# Side-chain changes in a minibinder against a Pseudomonadota transmembrane protein

The target was a transmembrane protein from Pseudomonadota, possibly a single domain of it.

Target sequence: MSGITPQLADSIYSWSHTFLVIGAVLALVGTMGAYWSGGIREKFADERIALNEVETARAKRDAAEANLAQLKLKAELAWRVVTPPQAEVLMTDLRGTGMEVWLTFVGQDPESSHYRAYLNTALMMSGIRTHFFSGYASAVGLQLRGGTDIERNLIISAFSKAQIPLMTSDERSQFGESVVEIIVGSKPPPQLN

Starting binder sequence: SLEKLEALFAAIADLVVAYERSSDDYKGDEETGNGGFIPDNEDAWKALTDEMIKIFEDAKAAL

The predicted pose of the binder on its target:
């Protein structure tokens, strides 16, 4: 009955790869430990153990740094999601407002469609009546258009507290000047340092 | 525990998409991804929303 979600499948793949790397490192350390347990001379063994410990520590540090760099790149390339803490912030700030929001997204961009689904779920759970429409191909990032000043300020404040980047503009919504529209544009390109 | 809540939220989002795609209110083209959804049945939409909130809050309380 329950299936594997795309997020769960991605998590299993990522951890399996990381586990294999860690397992290989542990196997190498274990092999070296077996040779050293045969100790020939305390003086030479102490010097070799000290050098081995430094080299092992450097290898572990280098592996950790490589893993961190890989995780940072994966995070920069990963599809956008709304986390449960972010959803809770939205629910706290927006519950009871009774707003109606149009969510539009880039129809031929699976990532923006996926992010719309997360945003829609969070907004629905915040008591907001949502509608959606696809077909916009030129938008990048989340963009807020339309709505009254009160509605716009509520959304801007809630998204800021949830640490969800949101660009605002004076452009009216395609559904009317007073209609709140959040455009789920394509994921912005990563900023390379 | 937070990982379980993340998985639950993702599952809720998938169910909402499935509801949207199965509804007579959905008007879309899967090949292009163009389409729209405007729920006609406000009572059903609210009932779905209330159930989503209940499931999420119950899971959060179980942490």

All structures and effects of sequence changes were computed predictions, not measurements.

## The helical face

The first candidate changed binder leucine 48 to aspartate, in helix 2, where the leucine had grazed target Met124. Binding was expected to weaken sharply. No reliable pose emerged, perhaps because a charge suited this nonpolar neighborhood poorly.

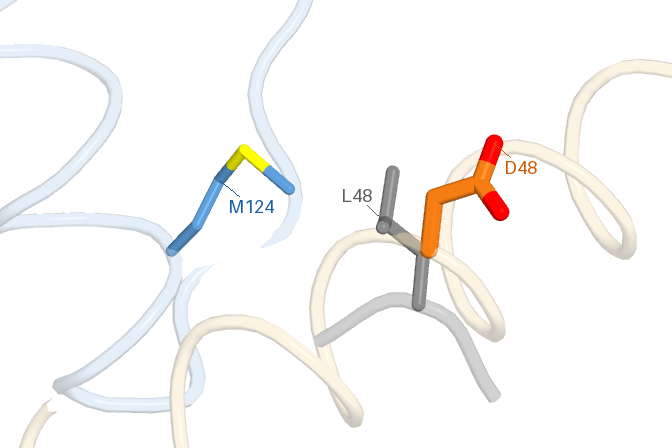
Leucine 48 to aspartate near target Met124, with the old side chain gray, the new one orange and the target blue. Only one of the repeated predictions is pictured each time, with dashes for its possible hydrogen bonds; the description keeps to bonds found in a majority of the models.

The next candidate changed glycine 33 to glutamate and phenylalanine 56 to lysine. The glycine had brushed target Gly107 and Ser134, while the ring had rested against target Pro84, Glu88, Met91 and Met125. For predicted binding, the pair was very harmful. The binder could not be placed confidently; losing the ring's packing was a plausible cause, though neither change was tested alone.

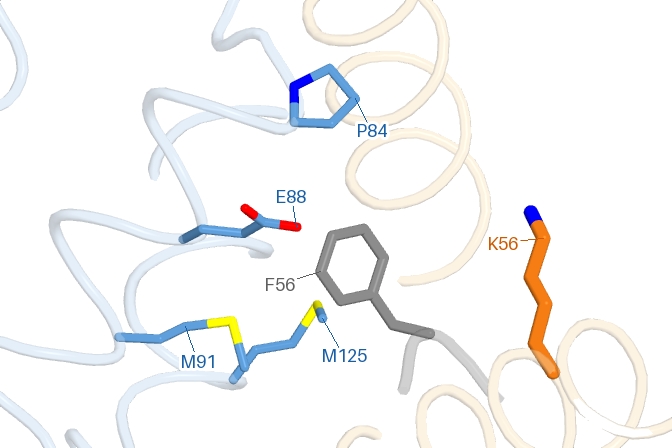
Phenylalanine 56 to lysine, overlaid on the earlier pose, with target Pro84, Glu88, Met91 and Met125.

Changing glutamate 20 to phenylalanine, in helix 1, replaced a residue that had formed a salt bridge with target Arg116, hydrogen-bonded to Asn120 and touched Phe132. When modelled, this hurt binding. The ring met target Met124 in a shifted pose, and the binder's strand lost its backbone bonds to target Phe132 and Ser134. The glutamate's polar contacts probably helped align the binder.

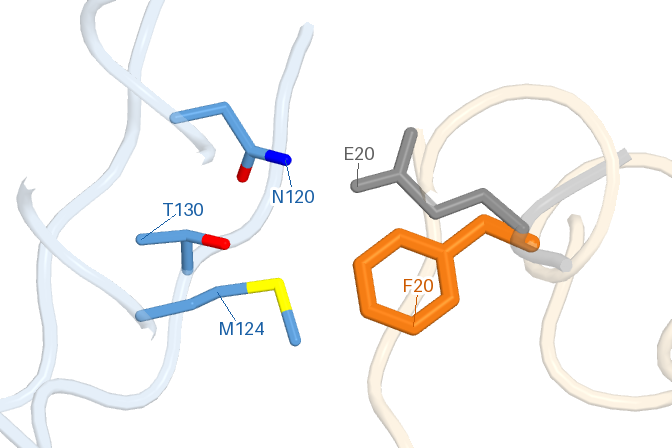
Glutamate 20 to phenylalanine, with target Asn120, Met124 and Thr130.

Tryptophan 45 to histidine came together with phenylalanine 56 to valine. The tryptophan had leaned on target Met124, and the phenylalanine on the patch around target Met91. The calculation suggested much poorer binding. No dependable pose remained, possibly because the smaller side chains covered too little nonpolar surface.

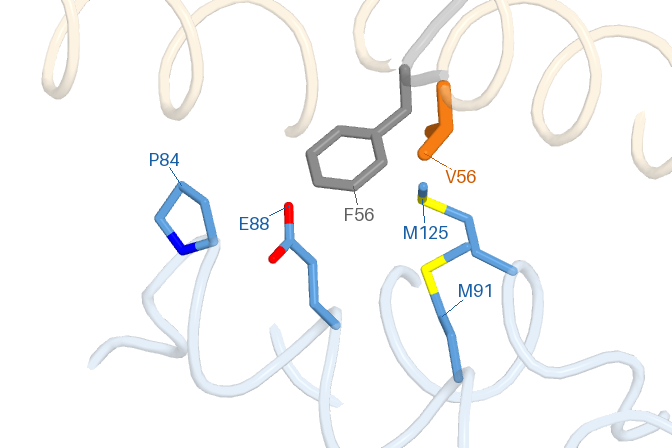
Phenylalanine 56 to valine, overlaid on the earlier pose, with target Pro84, Glu88, Met91 and Met125.

Another candidate changed phenylalanine 9 to valine, in helix 1, where the ring had nestled among target Val82, Ala87, Tyr118, Thr121, Ala122 and Met125. According to the model, this likely diminished binding greatly. The pose became uncertain, and valine was presumably too short to fill this largely hydrophobic pocket.

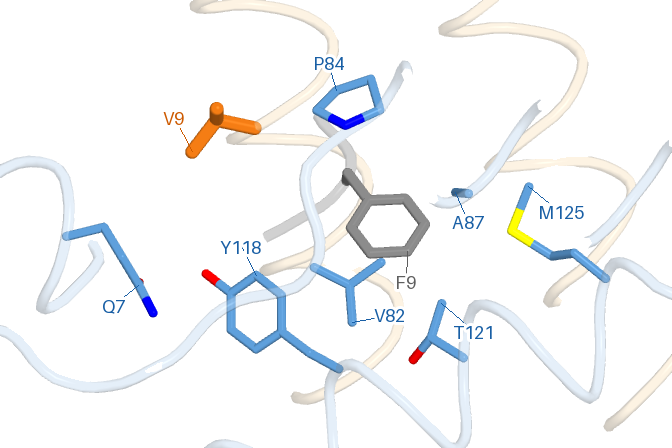
Phenylalanine 9 to valine, overlaid on the earlier pose, with target residues including Val82, Tyr118 and Met125.

## The strand and its neighboring helices

Glycine 36 to glutamate altered a binder strand position that had lightly touched target Phe132 and Phe133. With this change, binding was expected to strengthen, and the candidate replaced the starting design as the parent sequence. The pose shifted, but the same faint contacts remained and did not explain the gain.

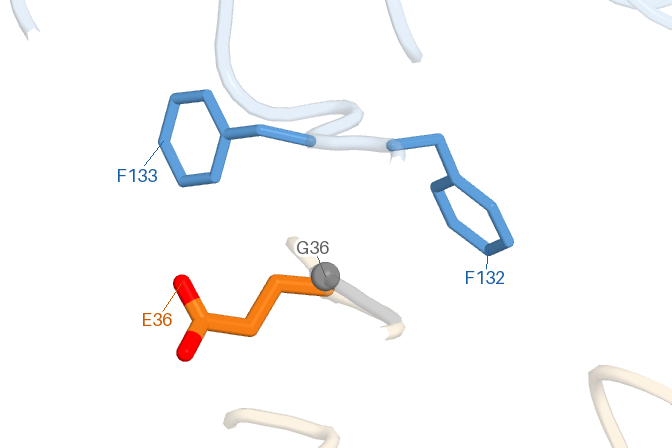
Glycine 36 to glutamate, with target Phe132 and Phe133.

Phenylalanine 9 to glutamate, in the pocket by target Tyr118, was paired with isoleucine 53 to glutamine, at a contact with target Met125. The combination was very harmful to predicted binding. In a different pose, binder Glu9 touched target Pro84, and binder Gln53 hydrogen-bonded to the backbone of target Met125. The pocket probably disfavored a buried charge, although the glutamine may have contributed.

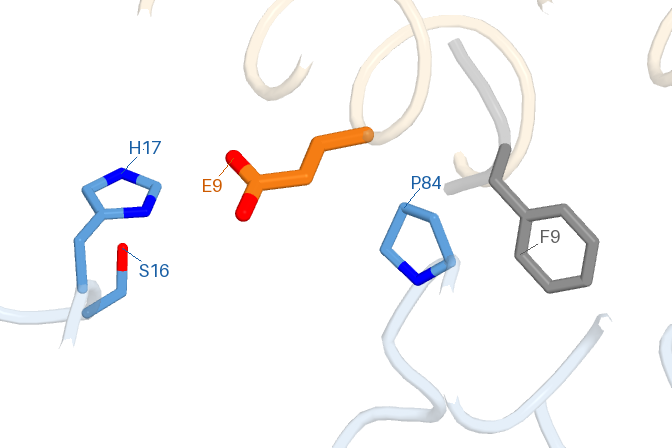
Phenylalanine 9 to glutamate, with target Ser16, His17 and Pro84.

Glycine 35 to alanine added a methyl group where the binder's backbone had hydrogen-bonded to target Ser134. On evaluation, this helped predicted binding, and it joined the parent sequence. The bonds persisted in a shifted pose, so the less flexible alanine may have steadied the strand.

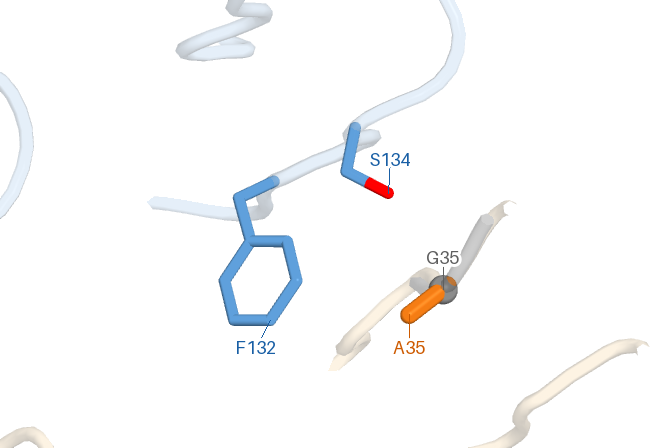
Glycine 35 to alanine, with target Phe132 and Ser134.

Leucine 15 to phenylalanine enlarged a helix 1 residue with no consistent target contact. Modelling suggested far poorer binding. No trustworthy pose was available to explain this, though the ring may have crowded the binder's own core.

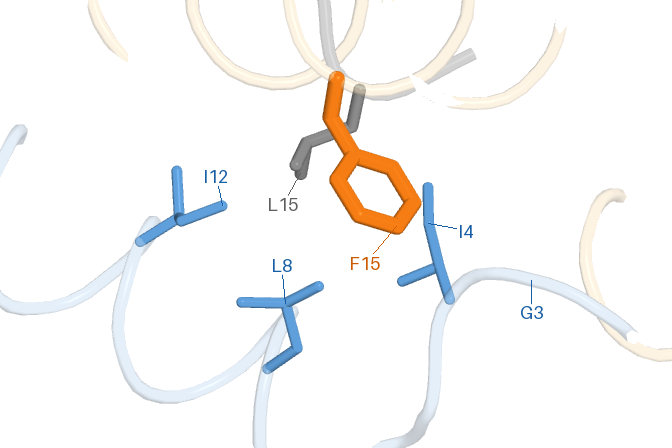
Leucine 15 to phenylalanine, overlaid on the earlier pose, with target Gly3, Ile4, Leu8 and Ile12.

The following candidate changed alanine 11 to glycine and alanine 35 to aspartate. The former had made no lasting target contact, while the latter's backbone had bonded to target Ser134. By the model's account, binding likely fell steeply. The binder found no convincing placement; glycine can loosen a helix and aspartate suits strands poorly, so either could have been responsible.

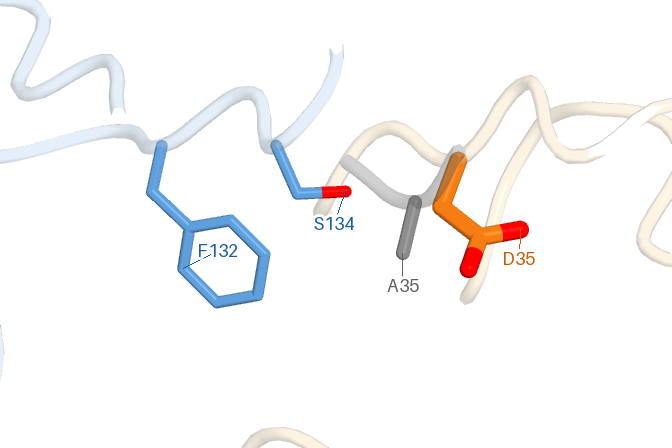
Alanine 35 to aspartate, overlaid on the earlier pose, with target Phe132 and Ser134.

## Along the target helix from Arg116 to Met125

Leucine 48 to valine and methionine 52 to alanine trimmed helix 2. Both old residues had contacted target Met124, and the methionine also target Thr121 and Met125. Binding was expected to strengthen, and both changes entered the parent sequence. In a shifted pose, binder Val48 retained target Met124 and binder Ala52 retained target Met125, while binder Thr49 and Pro39 gained packing against target Met124 and Arg129, respectively. Smaller nonpolar side chains may have let the helix settle more snugly.

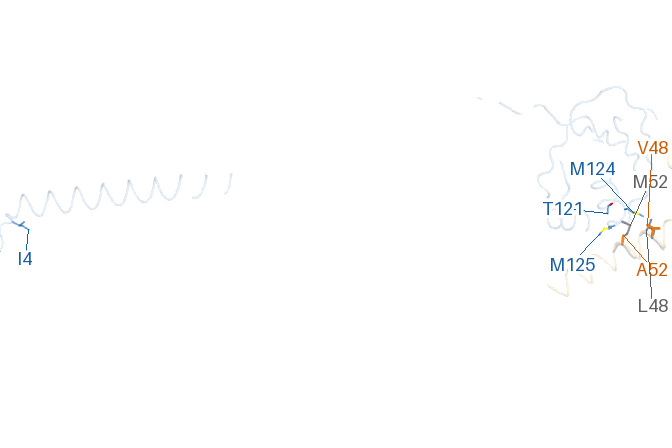
Methionine 52 to alanine and leucine 48 to valine, with target Ile4, Thr121, Met124 and Met125.

Glutamate 20 to arginine reversed the charge of the residue that had engaged target Arg116, Asn120 and Phe132. This was very harmful to computed binding. No reliable pose formed, consistent with a salt bridge giving way to repulsion.

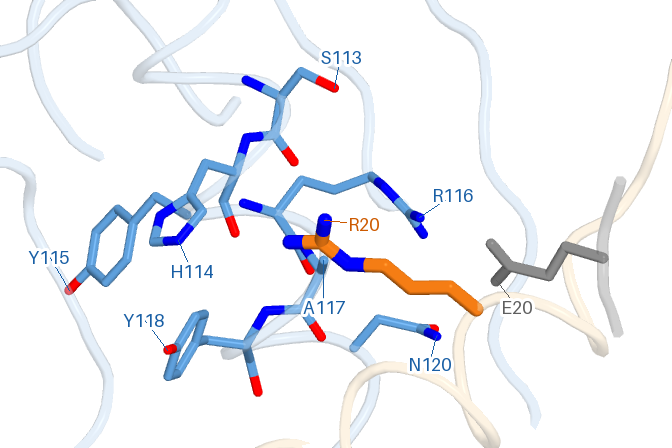
Glutamate 20 to arginine, overlaid on the earlier pose, with target residues including Arg116 and Asn120.

## The strand, its loop and helix 1

Phenylalanine 37 to valine shrank a strand residue that had met target Phe132 through both backbone bonding and packing. The prediction pointed to much poorer binding. Valine kept both interactions, but the pose shifted: despite new contacts elsewhere, binder Glu20 lost target Phe132 and binder Val48 lost target Met124. The ring's bulk may have maintained the binder's orientation.

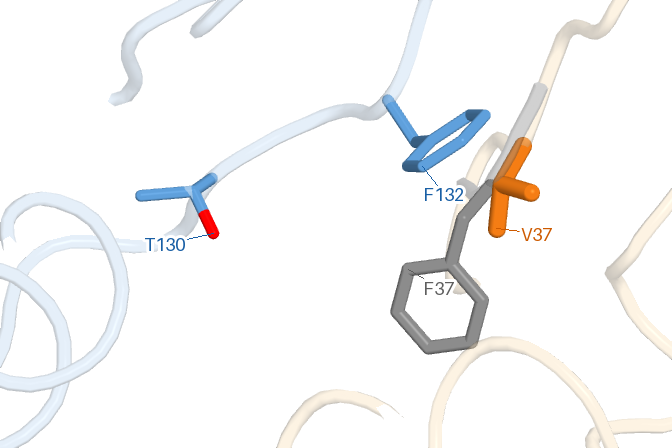
Phenylalanine 37 to valine, with target Thr130 and Phe132.

Alanine 35 to serine, opposite target Ser134, accompanied proline 39 to tyrosine, in the loop. The proline had lain against target Arg129 and His131, with a backbone bond to the arginine. According to the model, binding likely diminished greatly. Serine added a hydrogen bond to target Ser134 and tyrosine's backbone one to target His131, but the proline's packing vanished and binder Trp45 left target Met124. The added bonds apparently could not offset the lost packing.

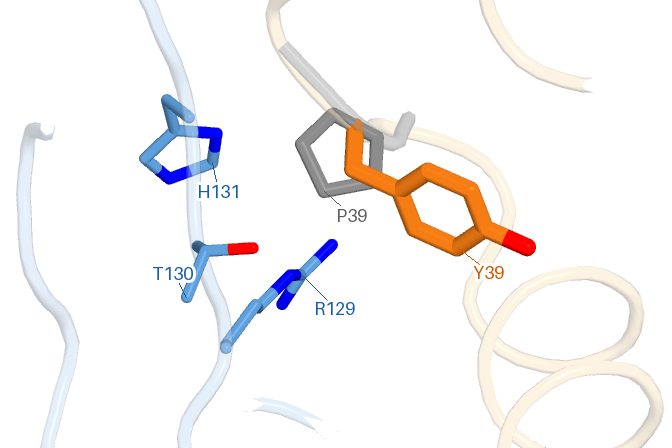
Proline 39 to tyrosine, with target Arg129, Thr130 and His131.

Alanine 13 to valine was combined with aspartate 40 to threonine. The alanine had skimmed target Ala117 and Thr121, and the aspartate target Arg129. Binding was expected to strengthen, and this became the parent sequence. Binder Val13 packed against target Ala117, Tyr118 and Thr121, while binder Thr40 stayed peripheral. Better filling by valine was a plausible reason, though its effect was not isolated.

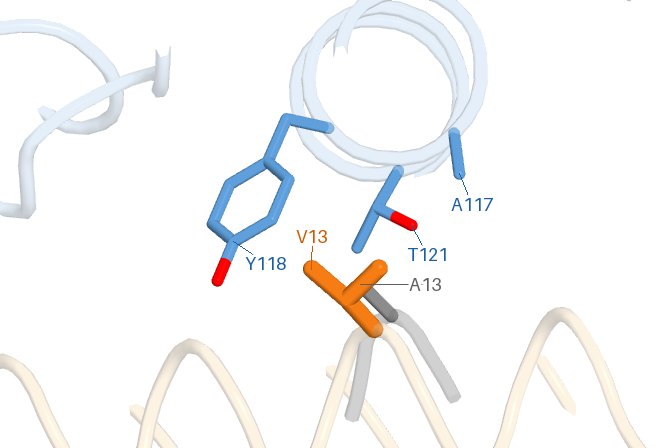
Alanine 13 to valine, with target Ala117, Tyr118 and Thr121.

Valine 17 to tyrosine enlarged a residue that had just reached target Arg116 and Ala117. The change was harmful to predicted binding. Tyrosine only grazed target Arg116, and although binder Glu30 gained contacts, binder Val16 lost target Thr121 and binder Arg21 approached target Arg116. Lost packing and repulsion may both have mattered.

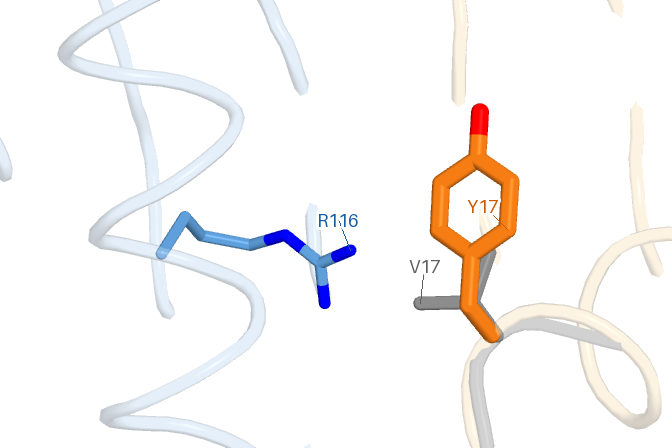
Valine 17 to tyrosine, with target Arg116.

## The whole interface

The best candidate carried Val13, Ala35, Glu36, Thr40, Val48 and Ala52. It had a confidently modelled interface and was predicted to bind far better than the starting design.

Final binder sequence: SLEKLEALFAAIVDLVVAYERSSDDYKGDEETGNAEFIPTNEDAWKAVTDEAIKIFEDAKAAL

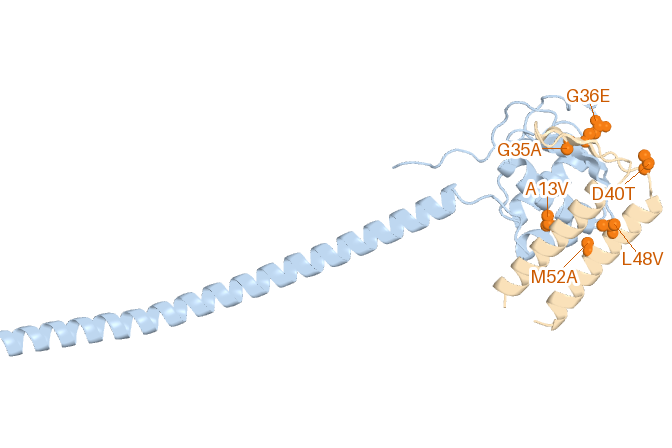
The final complex, with the target pale blue, the binder pale orange and the changed side chains as orange spheres.

The predictions favored aromatic anchors: binder Phe9 in the pocket by target Tyr118, and binder Phe37 against target Phe132. Binder Trp45, Phe56 and Pro39 also appeared worth keeping, though they were changed only in pairs. Around the anchors, compact nonpolar residues at binder positions 13, 48 and 52 suited the target helix, again on evidence from paired changes.

The favored polar features were binder Glu20 opposite target Arg116, and a strand bearing Ala35 and Glu36 whose backbone paired with target Phe132 and Ser134. The predictions argued against shrinking or charging the anchors, placing aspartate at binder position 48, adding rings at positions 15 or 17, and giving up the negative charge at position 20.